The target was a molybdopterin oxidoreductase from Eubacteriales.

Target sequence: MDTRKLVCTVCPNSCGITVELNEKAEAVRVLGNKCPRGEAFARQEITCPVRVITSTALLRCEDGREALLPVRSSEAFALSKHARAMELLRHVTVRSPVRMGDIIIRNLLDTGVDLIASCDS

Starting nanobody (VHH), numbered sequentially along the chain: DVQLVESGGGLVQPGGSLRLSCAASGRSISSYDMGWFRQAPGKEREFIGAISENGRVEYYAVSEKGRFTISRDNSKNTLYLQMNSLRPEDTAVYYCAATYDFLYLAETEYVEYWGQGTLVTVSS

This is the structural model for those sequences.
Amino acid sequence: MDTRKLVCTVCPNSCGITVELNEKAEAVRVLGNKCPRGEAFARQEITCPVRVITSTALLRCEDGREALLPVRSSEAFALSKHARAMELLRHVTVRSPVRMGDIIIRNLLDTGVDLIASCDS
Amino acid sequence: DVQLVESGGGLVQPGGSLRLSCAASGRSISSYDMGWFRQAPGKEREFIGAISENGRVEYYAVSEKGRFTISRDNSKNTLYLQMNSLRPEDTAVYYCAATYDFLYLAETEYVEYWGQGTLVTVSS
């Protein structure tokens, strides 16, 4: 039996919610909510998978050549935002030199997660 | 607060090039993401592109990629737009902008400071 703790954002009460999960990572029991909307909020949060994005951004070298820079998110974030993140990346150009871990986009899509370079370039 | 003043606009022939400058005063732009917009007569203000506070990351509207280059010189407190292969449809008033949040580049309500604009006319 796994548990997760959440803070409900549905109303001003900001309820602390504990969710008990089964073997399929489905919410079995929701505790601490003060209204039915808090339960629905918690169940929705549990079903929102998170993944690290890995992709490329356009790199402009000092000599004017273009290449592809491997990038990744610093942490996993909501998979539902990955298509929008990929679209944003189509517009991005990064100037060399770049070092592994350099922040390319801070607070990607308001997630608190950064997009960072995956290697030196 | 930051005051932004564009310059370098004028009349240019199709196929020509022009470099716009945006001089900032009041405060250093080194902590701002900076961008360029334009507004043609009778049209809504259109995002061109942006550059991160340290100049390392550039973001362009797809239609402008390859013809326009944004750059900045934080030591001179100045933003630049190099425009090449100009066409009559590039005729517009060009504005520079400063913002805190690079992710909302095309959304004008997130722009903290606007310049006054400089007119670029592309005509034979």

All structures and binding outcomes described here were computed, with no measurements behind them.

## Mutant 1: E53R/R56Y/E58T

The starting nanobody, the first template, was mutated in CDR2. Glu53 had no stable contact. Arg56 paired its backbone with target Arg95, hydrogen-bonded to the Pro97 backbone and formed a salt bridge with Asp102. Glu58 paired its backbone with target Thr93 and formed salt bridges with Arg60 and Arg95.

Against the template, predicted binding was weaker. No reliable complex emerged, possibly because the strand-like backbone pairing was disturbed, but no single mutation could be blamed.

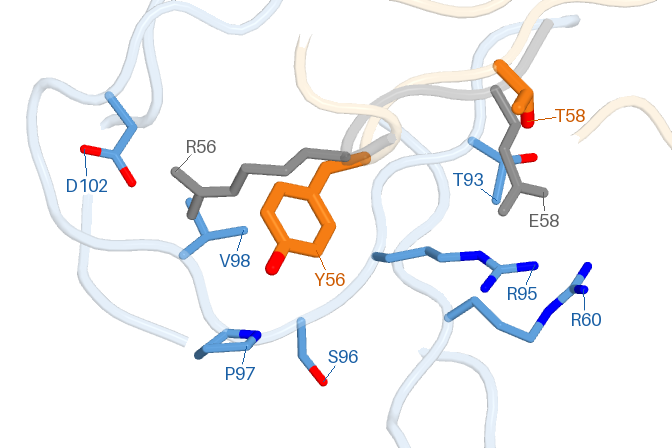
R56Y and E58T near target Arg60, Thr93, Arg95 and Asp102, with old side chains in gray, new ones in orange and target residues in blue. Each close-up shows one of several predicted models, with close polar atoms joined by dashes; the discussion ignores those that don't recur across predictions.

## Mutant 2: R56Y

R56Y alone replaced the CDR2 arginine that contacted target Arg95, Pro97 and Asp102. According to the prediction, it made the binder worse at holding the target, and the binding mode became uncertain. Tyrosine cannot form the salt bridge, and its rigid ring may have fitted poorly beside the paired backbones.

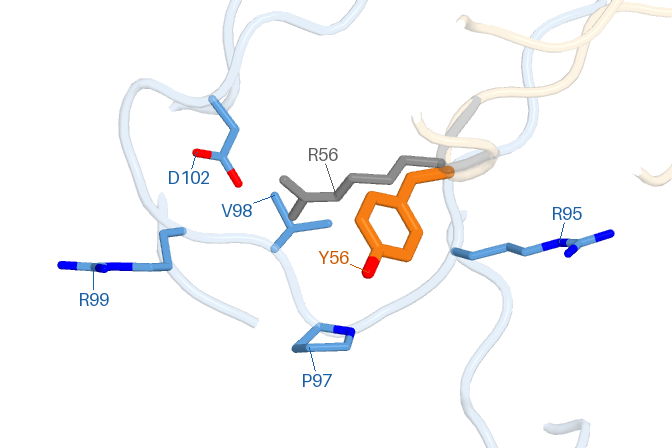
R56Y beside target Arg95, Pro97 and Asp102.

## Mutant 3: G55K/R56W/L103W

In CDR2, Gly55 grazed target Arg95, and Arg56 made the contacts described above. In CDR3, Leu103 rested on a hydrophobic patch of target Leu88, Ile105, Leu108 and Leu109. The mutant's predicted affinity decreased, and it could not be placed reliably. The larger side chains may have crowded the interface, although their effects were not separated.

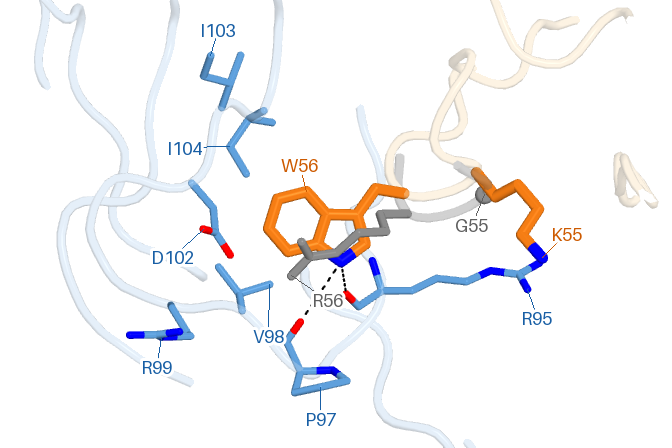
G55K and R56W near target Arg95, Pro97, Asp102 and Ile104.

## Mutant 4: T99S/D101Y/Y104H

These mutations lay in CDR3, where Thr99 and Asp101 had no persistent contacts and Tyr104 only brushed target Asp110. With them, predicted affinity rose, and the mutant became the template.

Tyr101 lay against target Asn107 and His104 against target Leu88, while Ser99 made no stable contact. Framework Tyr60 lost a backbone hydrogen bond to target His91. The added CDR3 packing plausibly outweighed that loss, but the gain could be assigned only to the set.

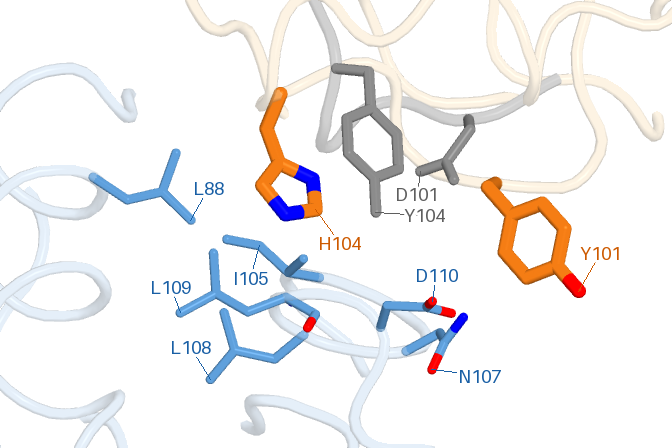
D101Y and Y104H near target Leu88, Asn107 and Asp110.

## Mutant 5: E58T/H104R

Glu58 in CDR2 held the backbone of target Thr93 and formed a salt bridge with Arg95, while His104 in CDR3 touched target Leu88. Relative to the template, the mutant was predicted to bind more weakly. No dependable structure was obtained, so either the lost negative charge or the long, cationic arginine could have been responsible.

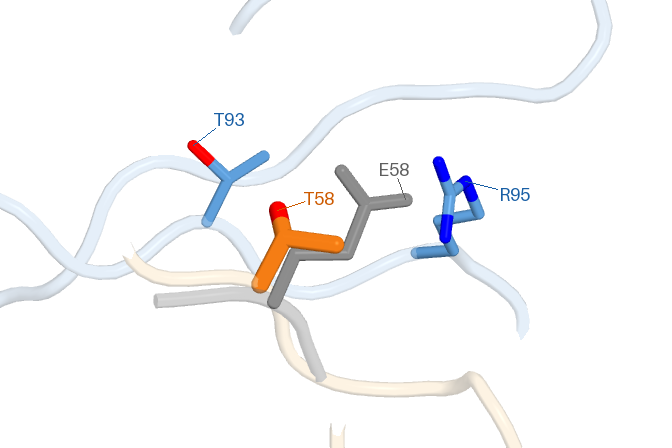
E58T beside target Thr93 and Arg95.

## Mutant 6: R56Y

R56Y was next made in the mutant 4 template, where Arg56 still engaged target Arg95, Pro97 and Asp102. The prediction indicated a poorer hold on the target, again without a well-defined complex. The repeated result suggested a local mismatch with tyrosine that the CDR3 changes did not offset.

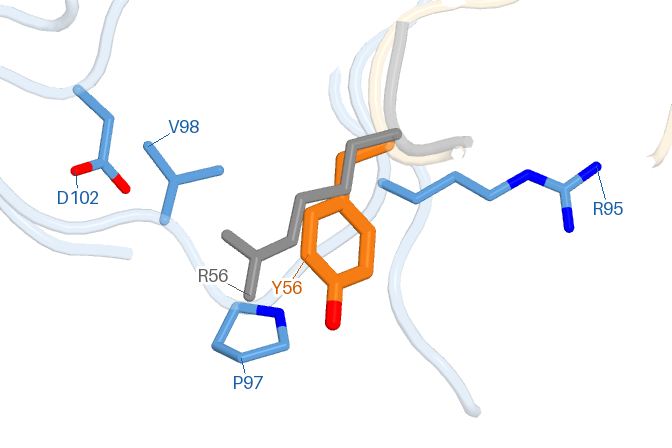
R56Y near target Arg95, Pro97, Val98 and Asp102.

## Mutant 7: E53R/A106L

In this template, Glu53 of CDR2 formed a salt bridge with target Arg106, and Ala106 of CDR3 had no lasting contact. The mutant's predicted affinity increased greatly, and both mutations were carried forward.

Arg53 now placed a positive charge close to target Arg106, and Leu106 only skimmed target Arg84 and Leu88. These contacts did not explain the gain. Elsewhere, Arg56 gained a hydrogen bond to the target Ser96 backbone and His104 to target Asp110, so a wider adjustment of the interface may have contributed.

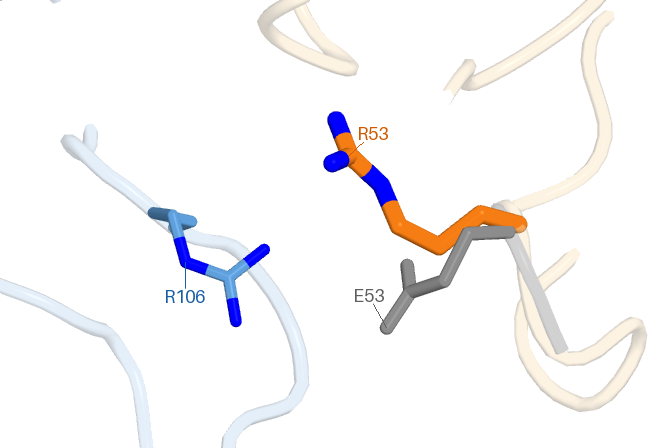
E53R next to target Arg106.

## Mutant 8: V57S

Val57 in CDR2 sat against target Ile104. With V57S, computed affinity fell. Ser57 hydrogen-bonded to the backbone of that isoleucine, and neighbouring Arg56 traded contacts with target Ser96 and Pro97 for Val94 and Asp102. The polar bond apparently did not repay the loss of hydrophobic packing.

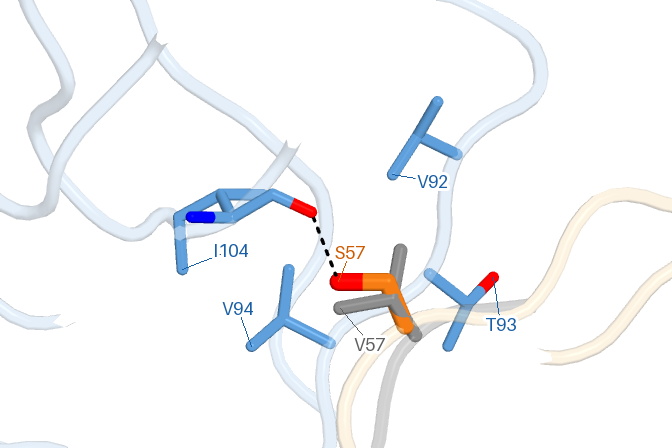
V57S among target Val92, Thr93, Val94 and Ile104.

## Mutant 9: R56Q/Y59S

In CDR2, Arg56 bonded to the backbones of target Arg95 and Ser96 and leaned on Pro97, while Tyr59 covered target Leu88, His91 and Val92. Predicted binding was roughly equivalent to that of the template, which was retained.

Gln56 kept the backbone pairing, packed against target Val94 and hydrogen-bonded to the Arg95 and Pro97 backbones. Ser59 bonded to the backbone of target His91, which lost its contact with framework Val62. Binder Leu106 settled onto target Leu88, and binder Glu107 formed a salt bridge with target Arg84. These gains may have offset the missing ring, and a positive charge at position 56 appeared dispensable.

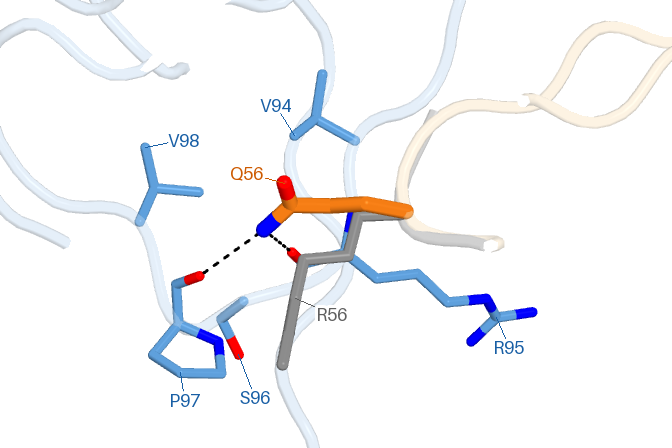
R56Q along target Val94, Arg95, Ser96 and Pro97.

## Mutant 10: Y59G/Y101R

Tyr59 in CDR2 packed against target Leu88, His91 and Val92, and Tyr101 in CDR3 against target Arg106 and Asn107. According to the prediction, Y59G/Y101R made the binder far worse at holding the target. No trustworthy complex was found. Glycine removed a packing side chain and added flexibility, while arginine may have been repelled by target Arg106; either could have mattered.

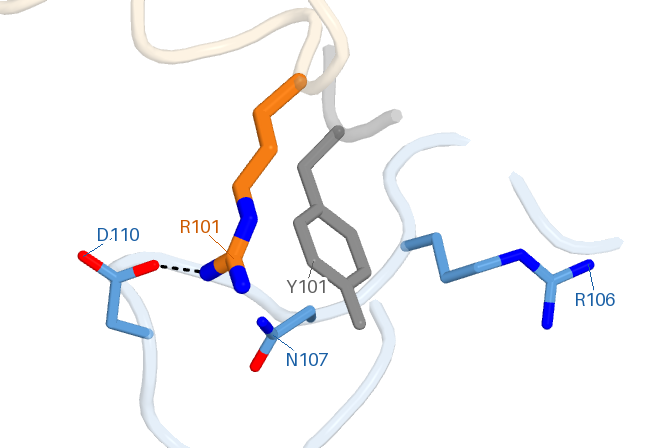
Y101R near target Arg106, Asn107 and Asp110.

## Mutant 11: Y59S/Y101H

The same tyrosines, packed around target His91 and Asn107 respectively, were changed to serine and histidine. The mutant's modelled affinity decreased sharply.

Ser59 bonded to the target His91 backbone, and His101 touched target Asn107 but not Arg106. As in mutant 9, Val62 left target His91 and Glu107 paired with target Arg84. Arg56 exchanged its contacts with target Ser96 and Pro97 for a salt bridge with Asp102. Because Y59S had been tolerated alongside R56Q, Y101H was the likelier cause, although Gln56 could have masked a cost of Ser59.

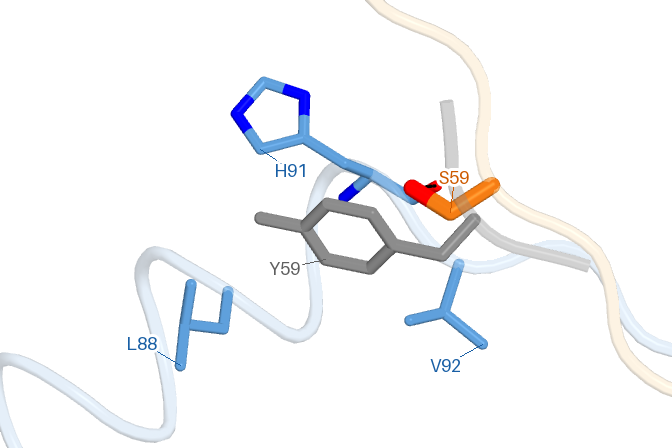
Y59S facing target Leu88, His91 and Val92.

## Mutant 12: E58T/L103N

Glu58 in CDR2 engaged target Thr93 and Arg95, and Leu103 in CDR3 lay on target Leu88, Ile105 and Leu109. With E58T/L103N, predicted affinity stayed about where it was, and the template was unchanged.

Thr58 kept the backbone pairing without the salt bridge. Asn103 packed against target Leu109 and hydrogen-bonded to its backbone and to Asp110, while Tyr59 lost contact with target Val92. The new polar bonds probably compensated for the reduced packing.

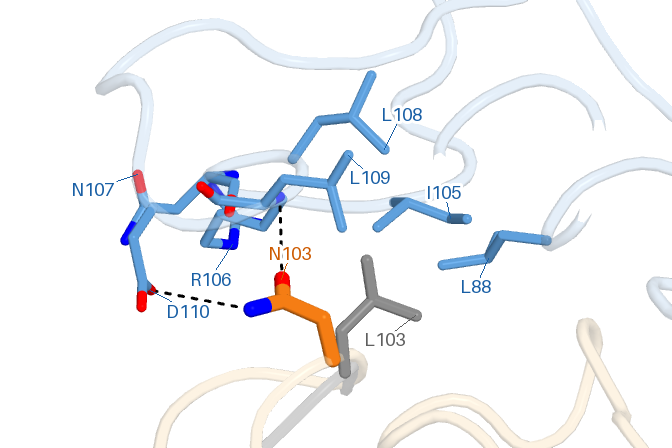
L103N among target Leu88, Ile105, Leu109 and Asp110.

## Mutant 13: Y110K

Binder Tyr110, in CDR3, had no consistent contact with the target. Compared with the template, Y110K gave stronger predicted binding and was carried forward. Lys110 formed a salt bridge with target Asp110. The gain most likely came from this charge pair, which cost no existing contact.

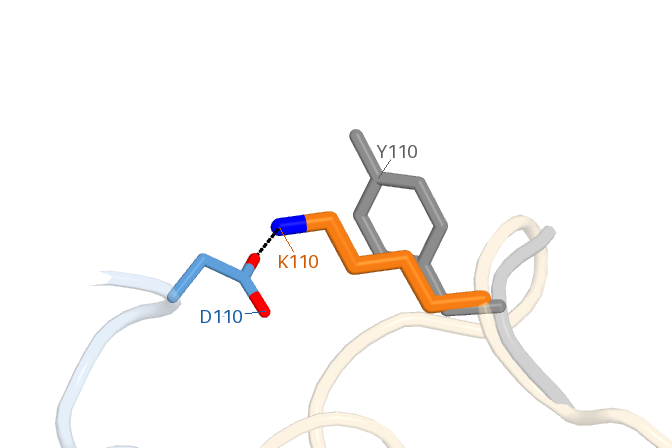
Y110K beside target Asp110.

## Mutant 14: L103I

Leu103 in CDR3 occupied the patch formed by target Leu88, Ile105, Leu108 and Leu109. L103I was predicted to make the binder much worse at holding the target. Ile103 reached only target Leu88. Isoleucine is as large as leucine but branches nearer the backbone than either leucine or asparagine, so shape seemed to matter more than hydrophobicity alone.

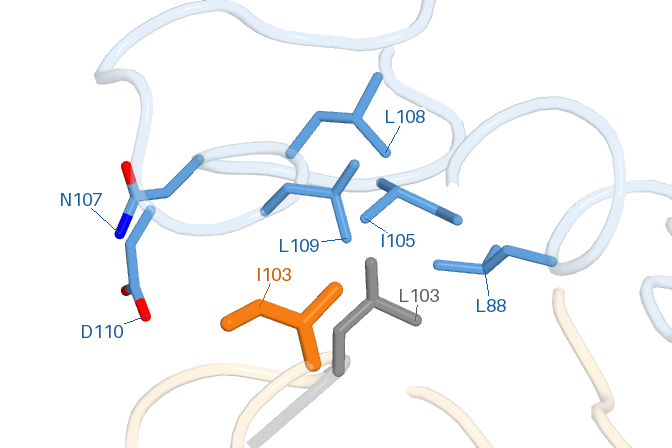
L103I near target Leu88, Ile105, Leu108 and Leu109.

## Mutant 15: R53S/E58T/H104Y

In CDR2, Arg53 lay near target Arg106, and Glu58 contacted target Thr93 and Arg95. In CDR3, His104 both touched and hydrogen-bonded to target Asp110. The mutant's predicted affinity was roughly maintained, and the template was kept.

Ser53 had no stable contact, Thr58 preserved only the backbone pairing, and Tyr104 reproduced the histidine's contacts. Relief of charge repulsion may have balanced the lost salt bridge, or neither mattered much.

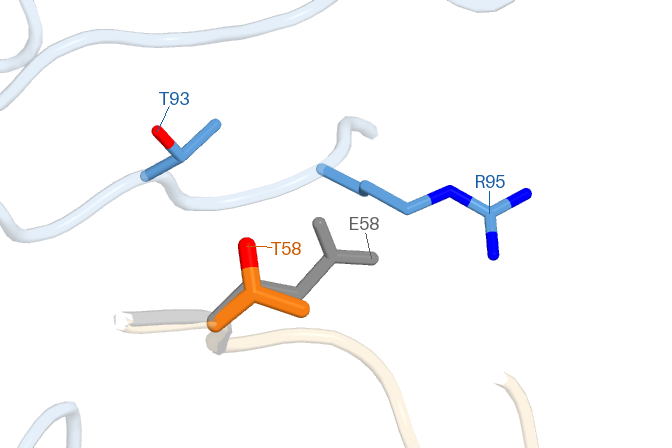
E58T next to target Thr93 and Arg95.

## Final design

The best design was mutant 13, which carried E53R/T99S/D101Y/Y104H/A106L/Y110K. It was predicted to bind far more strongly than the starting nanobody, and its interface was modelled with confidence.

Final sequence: DVQLVESGGGLVQPGGSLRLSCAASGRSISSYDMGWFRQAPGKEREFIGAISRNGRVEYYAVSEKGRFTISRDNSKNTLYLQMNSLRPEDTAVYYCAASYYFLHLLETEKVEYWGQGTLVTVSS

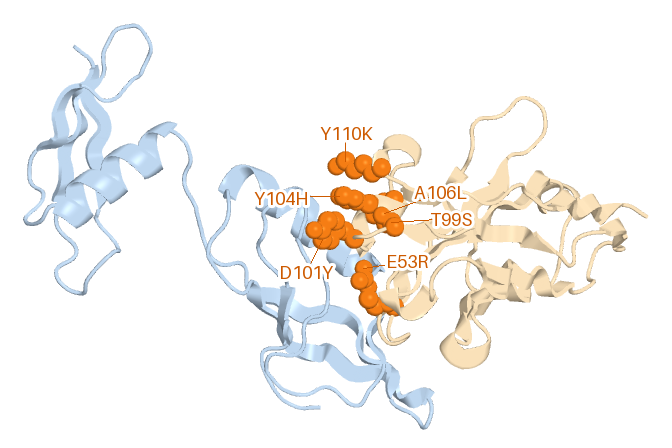
The final complex, with the target in pale blue, the binder in pale orange and side chains that differ from the start as orange spheres.

## What the predictions favored

In CDR2, the predictions favored backbone pairing of binder positions 56 and 58 with target Arg95 and Thr93. Position 56 suited a flexible polar side chain, either arginine or, alongside Y59S, glutamine. The Glu58 salt bridge appeared less important, since threonine was tolerated in two combinations. Hydrophobic Val57 packed against target Ile104, and aromatic Tyr59 against target Leu88, His91 and Val92.

In CDR3, they favored Tyr101 against target Arg106 and Asn107, and Leu103 on the target's hydrophobic patch. Target Asp110 was best met by lysine at binder position 110 and a hydrogen-bonding ring, histidine or tyrosine, at 104. E53R/A106L was strongly favored as a pair, for reasons that remained unclear.

The predictions disfavored tyrosine at 56, serine at 57 and especially isoleucine at 103. Among combinations, they argued against the bulky G55K/R56W/L103W set, against E58T/H104R and, most strongly, against replacing Tyr59 and Tyr101 together.